Interviewer: A phenylalanine stands out on a loop at this site, with acidic residues nearby. The target is the inner membrane component of T3SS domain-containing protein from Alkalispirochaeta, possibly just one domain of it.

Its sequence is: MDPSWKVCPVCIAPVVGWLVWQKNGIPRQVFTLHEGRSVIGCGADCEVRLRGEGVARQHAQIVFSGSTARITKLSESAALTVNFEETASAPLIDGDLLKIGEEDFKFKCL

The starting 83-residue minibinder is: SYYRALVARLFSPKEWQEVQKVLYRTFRALKMAGVRSVERIRSELRANLRKKLPGLSEVQIEAAINEFMEQNADEIAAMENAQ

Co-folded model of the target and the binder:
């Protein structure tokens, strides 16, 4: 069996994860995340475009690098919490809870 | 859900935030350690709540764990099925 192809990251980035938007613990919407860099914010150029209170134009990024994922703030004033801990950057694993601005998300990955 | 309503009655918002922090940090550590048993997960969550927040009543502890298990049902099922 051919074990895998490396997908060309310049042309097509594979979907490797999801942000599940939650309201009161209830899933409302799902955003796809691709290998490499996904920018999260209210700006029109963001790969994950959010509209919630307190979301900066370029709020945060999630970077998948090899077997790991990491979320990092892109603005000093951007509010980011991972598993109820305020942070500027943190590694992510499947099921981690994020608060981005005032909006709650569950991080899912393969 | 029943447990979401129950925890809202049993905890102040600040207390609930502290409980959630203990539960999610414990759960993350269990996932990384390869723990897959529901009974082991419940046991460790209970132990850490008692240890980190010794003022909680048993009713508070069980309500919090049950709400947590509901909120993470898909992740827990995936852990079990990996056995």
């Amino acid at each position: 069996m051919d074990p895998s192809w490396k997908v060309c990251p310049v042309c097509i980035a594979p979907v490797v994860g999801w942000l599940v938007w939650q309201k009161n613990g209830i899933p409302r919407q799902v955003f796809t995340l691709h290998e490499g860099r996904s920018v999260i914010g209210c700006g029109a150029d963001c790969e994950v475009r959010l509209r919630g209170e307190g979301v900066a134009r370029q709020h945060a990024q999630i970077v998948f690098s090899g077997s790991t994922a990491r979320i990092t703030k892109l603005s000093e004033s951007a509010a980011l919490t991972v598993n109820f801990e305020e942070t500027a950057s943190a590694p992510l694993i499947d099921g981690d809870l994020l608060k981005i601005g005032e909006e709650d998300f569950k991080f899912k990955c393969l | 859900s029943y447990y979401r309503a129950l925890v809202a009655r049993l905890f102040s918002p600040k207390e609930w935030q502290e409980v959630q922090k203990v539960l999610y940090r414990t759960f993350r550590a269990l996932k990384m350690a390869g723990v897959r048993s529901v009974e082991r997960i419940r046991s460790e969550l209970r132990a850490n709540l008692r240890k980190k927040l010794p003022g909680l009543s048993e009713v508070q502890i069980e309500a919090a764990i049950n709400e947590f298990m509901e909120q993470n049902a898909d992740e827990i099922a995936a852990m079990e099925n990996a056995q």

How do they meet?

Designer: Every structure and binding effect here is computed, with nothing measured. The binder's second helix lies along the target's Phe84, Glu85, Ile93 and Asp96. Its fourth helix reaches the target's Lys106 and Lys108, with Glu75 forming salt bridges to both.

Interviewer: With K31G+M32W+N72Y, would the binder be expected to hold the target more firmly?

Designer: No, far less firmly, with no reliable bound arrangement. Originally, binder Lys31 and Met32 rest against target Ile93, Lys31 hydrogen-bonds to the Asp94 backbone, and binder Asn72 grazes target Lys106. Glycine removes a side chain and the aromatics add bulk, but their effects can't be separated.

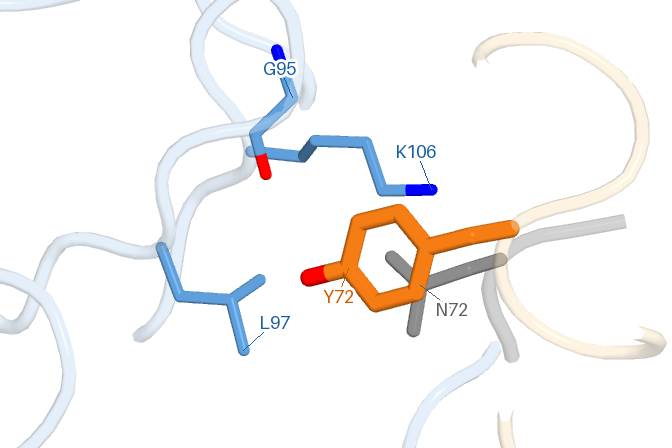
N72Y near target Gly95, Leu97 and Lys106, with the old side chain gray, the new one orange and target residues blue. Here and below, any dashes link polar atoms that lie close in one sampled model; the text goes by what most predictions agree on, which may be fewer bonds.

Interviewer: Is the Q17T+R28Q+Q71E variant predicted to bind more strongly?

Designer: No, much more weakly, and its placement is uncertain. In the baseline, our best design so far, Gln17 brushes target Phe84 and Gln71's backbone hydrogen-bonds to target Lys106. Binder Arg28, on the second helix, hydrogen-bonds to the target's Pro91 backbone, leans on Ile93 and forms a salt bridge with Asp96. Losing that charge is a plausible cause.

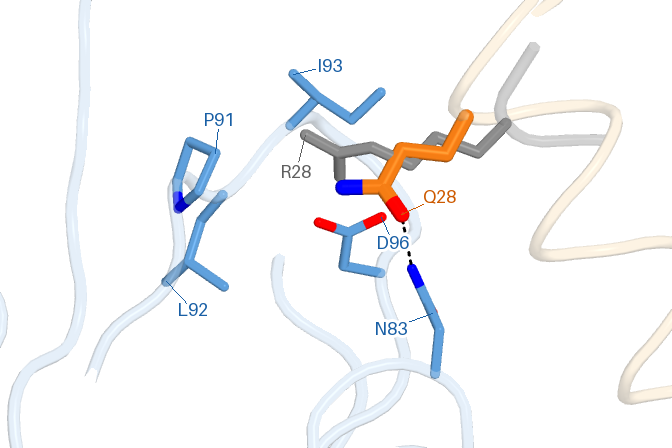
R28Q beside target Pro91, Ile93 and Asp96.

Interviewer: How does R28Q alone look for binding?

Designer: Poor: predicted binding falls sharply, again without a dependable pose. This substitution is damaging enough by itself. Glutamine can donate hydrogen bonds, but it is shorter and neutral, so it probably cannot replace arginine opposite target Asp96.

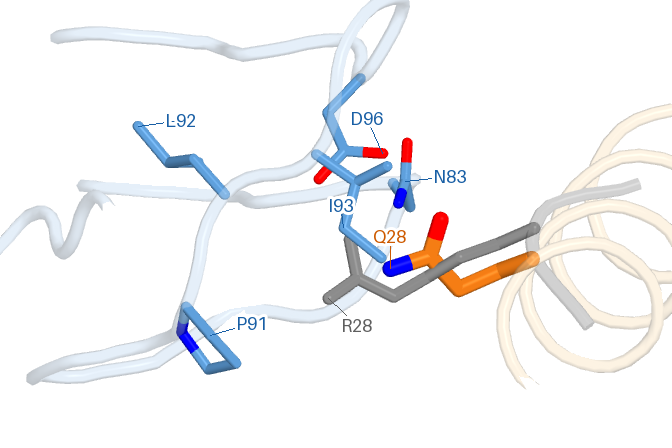
R28Q with target Asn83, Pro91, Ile93 and Asp96.

Interviewer: Would Q17E+Y24E+K31I give a firmer hold?

Designer: No, a far weaker one is predicted, with no trustworthy pose. Binder Tyr24 normally lies against target Asn83, Phe84 and Leu97. Glutamate would bring charge to that largely nonpolar patch, and isoleucine cannot make Lys31's side-chain hydrogen bond. Either could matter, as could the new acid at position 17.

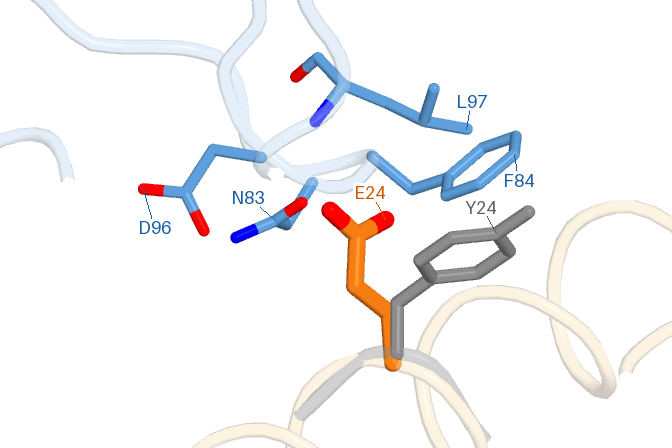
Y24E, laid onto the earlier design's pose, near target Asn83, Phe84 and Leu97.

Interviewer: Is Q17V predicted to strengthen binding?

Designer: No, it appears comparable, so the baseline stays. Valine, like glutamine, only skims target Phe84. It is nonpolar but perhaps too short to cover the ring.

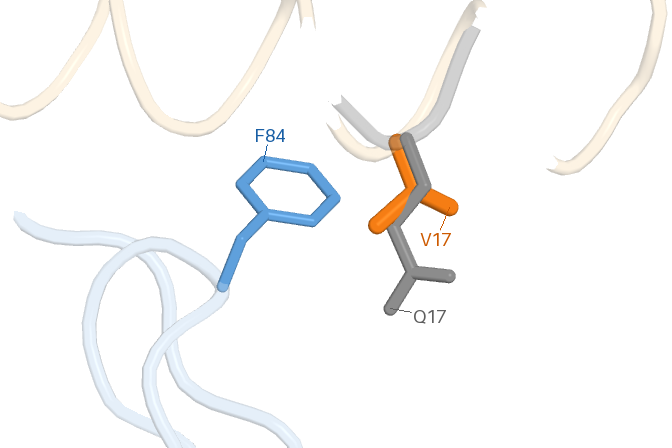
Q17V beside target Phe84.

Interviewer: How does R28K look?

Designer: Promising: predicted binding improves, and this becomes the baseline. Lysine keeps arginine's interactions with the target's Pro91 backbone, Ile93 and Asp96, and now also nestles against Asp96. Binder Glu75 gains contact with target Asp94. The slimmer positive tip may simply fit better.

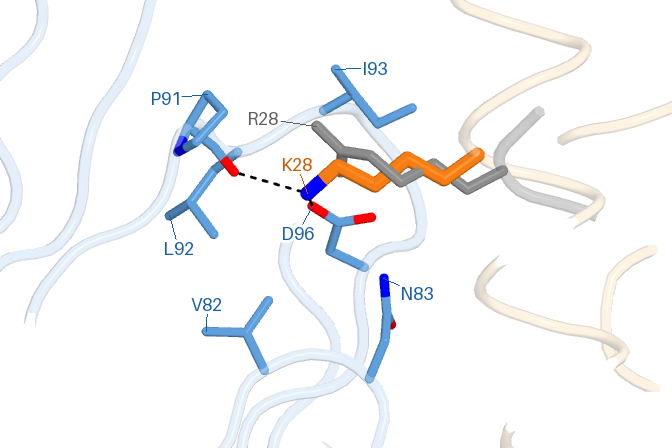
R28K among target Pro91, Ile93 and Asp96.

Interviewer: Would R46Y+E62D+F68L make the hold firmer?

Designer: Yes, the prediction is firmer, and all three are carried forward. Position 46 is on the binder's third helix and the others on its fourth, and none consistently touches the target before or after. Binder Glu75 even loses its packing against target Asp94 and Gly95. The contacts don't explain the gain, and no single substitution can be credited.

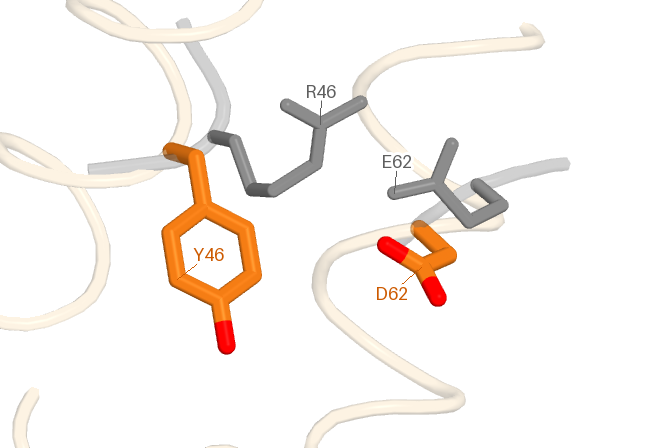
R46Y and E62D, with no target residue close enough to draw.

Interviewer: Is the V59E variant predicted to bind more strongly?

Designer: No, about equally, and it isn't kept. Neither side chain at this fourth-helix position makes lasting contact with the target, which may be why the added charge is tolerated.

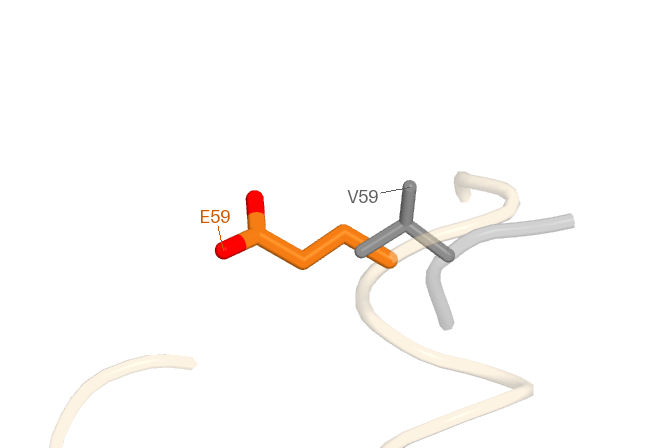
V59E, with no target residue near enough to show.

Interviewer: How does Q17L look for binding?

Designer: Favorable: computed binding improves, and Leu17 joins the baseline. Gln17 has no persistent target contact by this stage, whereas leucine settles against target Phe84. It is a carbon longer than valine, which suggests this spot needs reach as well as nonpolar character.

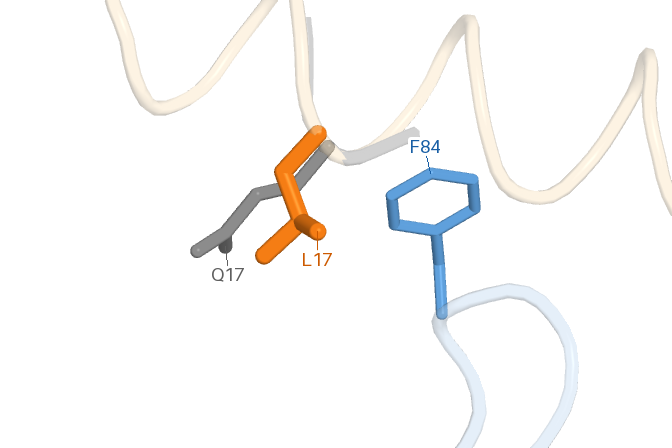
Q17L next to target Phe84.

Interviewer: With R4E+L53F+V59E, would the binder hold on more firmly?

Designer: No, about as firmly as before in the prediction, so the baseline stands. Binder Arg4, on the first helix, hydrogen-bonds to the backbone of target Asn24, and glutamate loses that link. Loop position 53 and position 59 stay out of steady contact. The hydrogen bond seems dispensable, unless the other substitutions offset its loss.

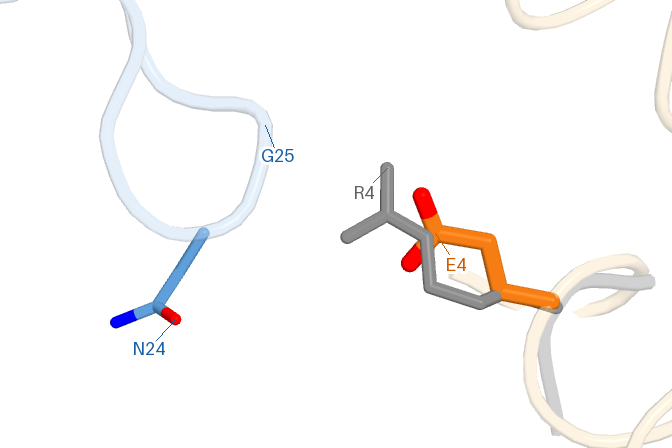
R4E near target Asn24 and Gly25.

Interviewer: Is Q20V+Y24F+K28N predicted to bind more strongly?

Designer: No, far more weakly, with no convincing pose. Binder Gln20 and Tyr24 both flank target Phe84 in the baseline; valine shortens one and phenylalanine removes the other's hydroxyl. Asparagine removes the positive charge facing target Asp96. Given R28Q, that is the likeliest cause, though it isn't isolated here.

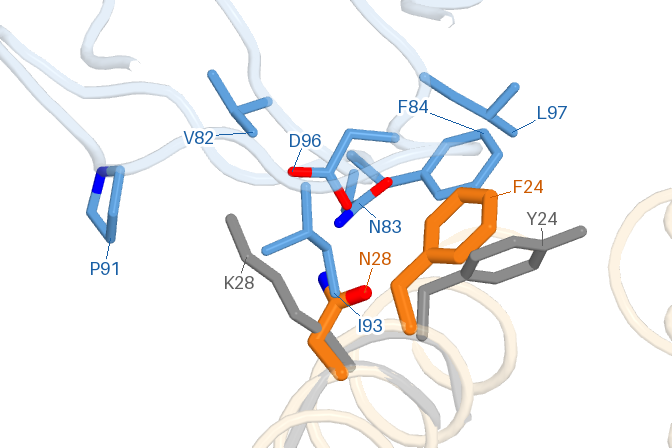
K28N and Y24F, laid onto the earlier design's pose, near target Phe84, Ile93 and Asp96.

Interviewer: How does K31N look?

Designer: Poor; modelled binding deteriorates greatly. Asparagine still touches target Ile93 but loses lysine's hydrogen bond to the Asp94 backbone. New contacts, binder Met32 with target Pro91 and binder Glu75 with target Asp94, don't compensate. Lysine's length probably matters, and its charge may suit this acidic stretch.

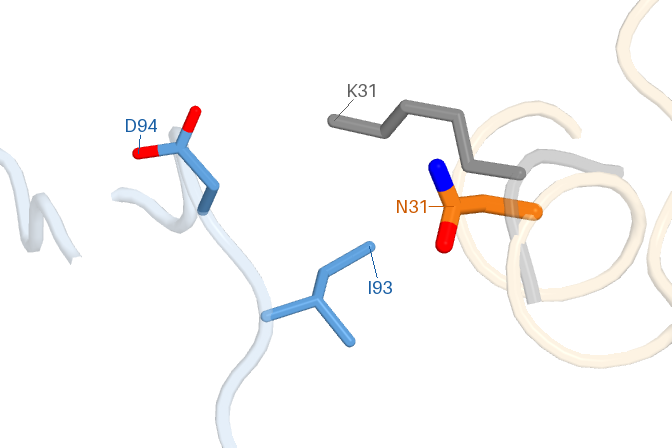
K31N beside target Ile93 and Asp94.

Interviewer: Would K21Q+R25V+K28R tighten the hold?

Designer: No, it is expected to be much looser. Binder Lys21 lies against target Phe84 and Glu85; glutamine keeps Phe84 and hydrogen-bonds to its backbone, but leaves Glu85. Valine loses binder Arg25's salt bridge to Glu85, and Arg28 undoes the earlier lysine gain. Leaving Glu85 without positive partners probably contributes.

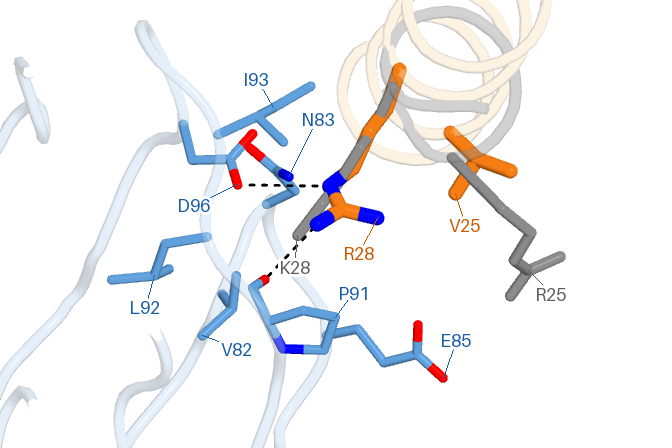
K28R and R25V with target Glu85, Pro91, Ile93 and Asp96.

Interviewer: Is R25E predicted to bind more strongly?

Designer: No, it appears weaker, though the drop is smaller than in the previous variant. The salt bridge to target Glu85 disappears and nothing replaces it. Two glutamates would tend to repel, so this position seems to prefer a positive charge.

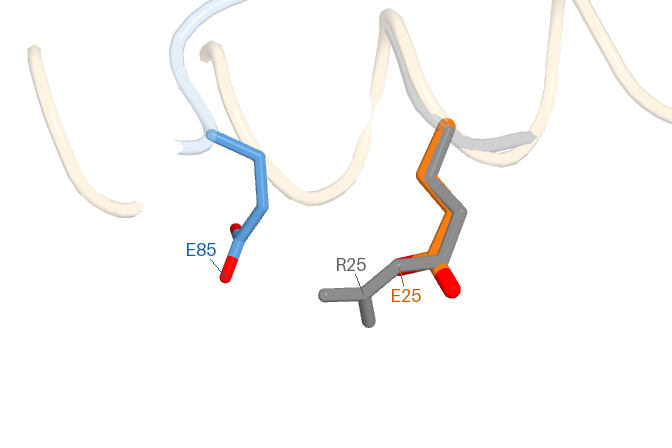
R25E near target Glu85.

Interviewer: How does K28W look for binding?

Designer: Unfavorable: predicted binding drops steeply and the pose is unreliable. Tryptophan cannot form lysine's salt bridge with target Asp96, and its rigid rings may crowd the space beside Ile93.

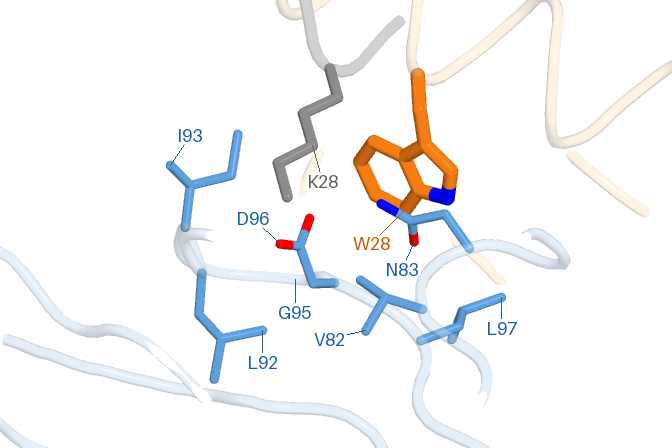
K28W among target Ile93, Asp96 and Leu97.

Interviewer: Would K28I give a firmer hold?

Designer: No, a far weaker one is predicted, with no credible placement. Isoleucine could suit target Ile93, but its side chain offers nothing to Asp96 or the Pro91 backbone. Like the other neutral replacements here, it suggests that packing cannot stand in for a long, positive side chain.

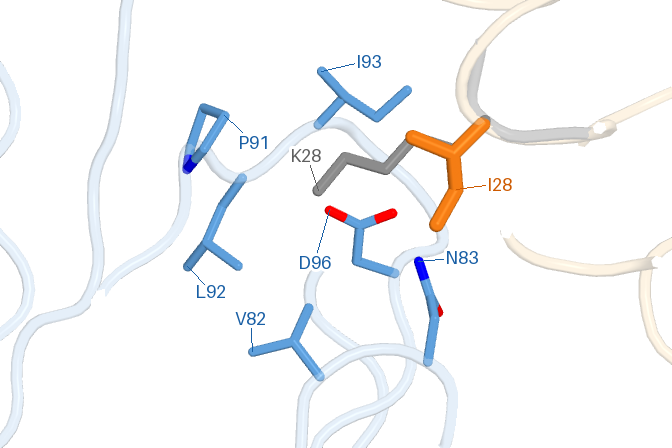
K28I, laid onto the earlier design's pose, near target Pro91, Ile93 and Asp96.

Interviewer: Which design comes out best overall?

Designer: The one carrying Q17L+R28K+R46Y+E62D+F68L. It is predicted to bind far better than the start, with a confidently modelled interface.

Its sequence is: SYYRALVARLFSPKEWLEVQKVLYRTFKALKMAGVRSVERIRSELYANLRKKLPGLSEVQIDAAINELMEQNADEIAAMENAQ

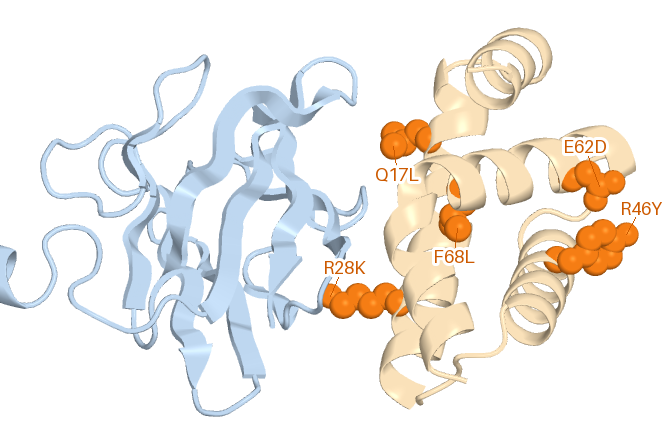
The final complex, with the target pale blue, the binder pale orange and side chains that differ from the start as orange spheres.

Interviewer: So what does this target want from a binder?

Designer: The predictions favor a helix presenting long, positive side chains to the target's acids and exposed backbone. That means lysine at binder position 28, ahead of arginine, for Asp96 and Pro91; Lys31 for the Asp94 backbone; and Arg25 for Glu85.

They also favor covering target Phe84, where leucine at binder position 17 helps and valine makes no clear difference. Binder Gln20, Lys21 and Tyr24 surround the same ring, and Met32 rests on target Ile93, though none is tested alone. On the fourth helix, Gln71 meets target Lys106, and Glu75 pairs with Lys106 and Lys108 despite sitting near the like-charged Asp94. Tyr46, Asp62 and Leu68 help as a group, for reasons that remain unclear.

What the predictions disfavor is a neutral residue at binder position 28, whether polar, branched or aromatic, a short one such as asparagine at 31, and an acid at 25.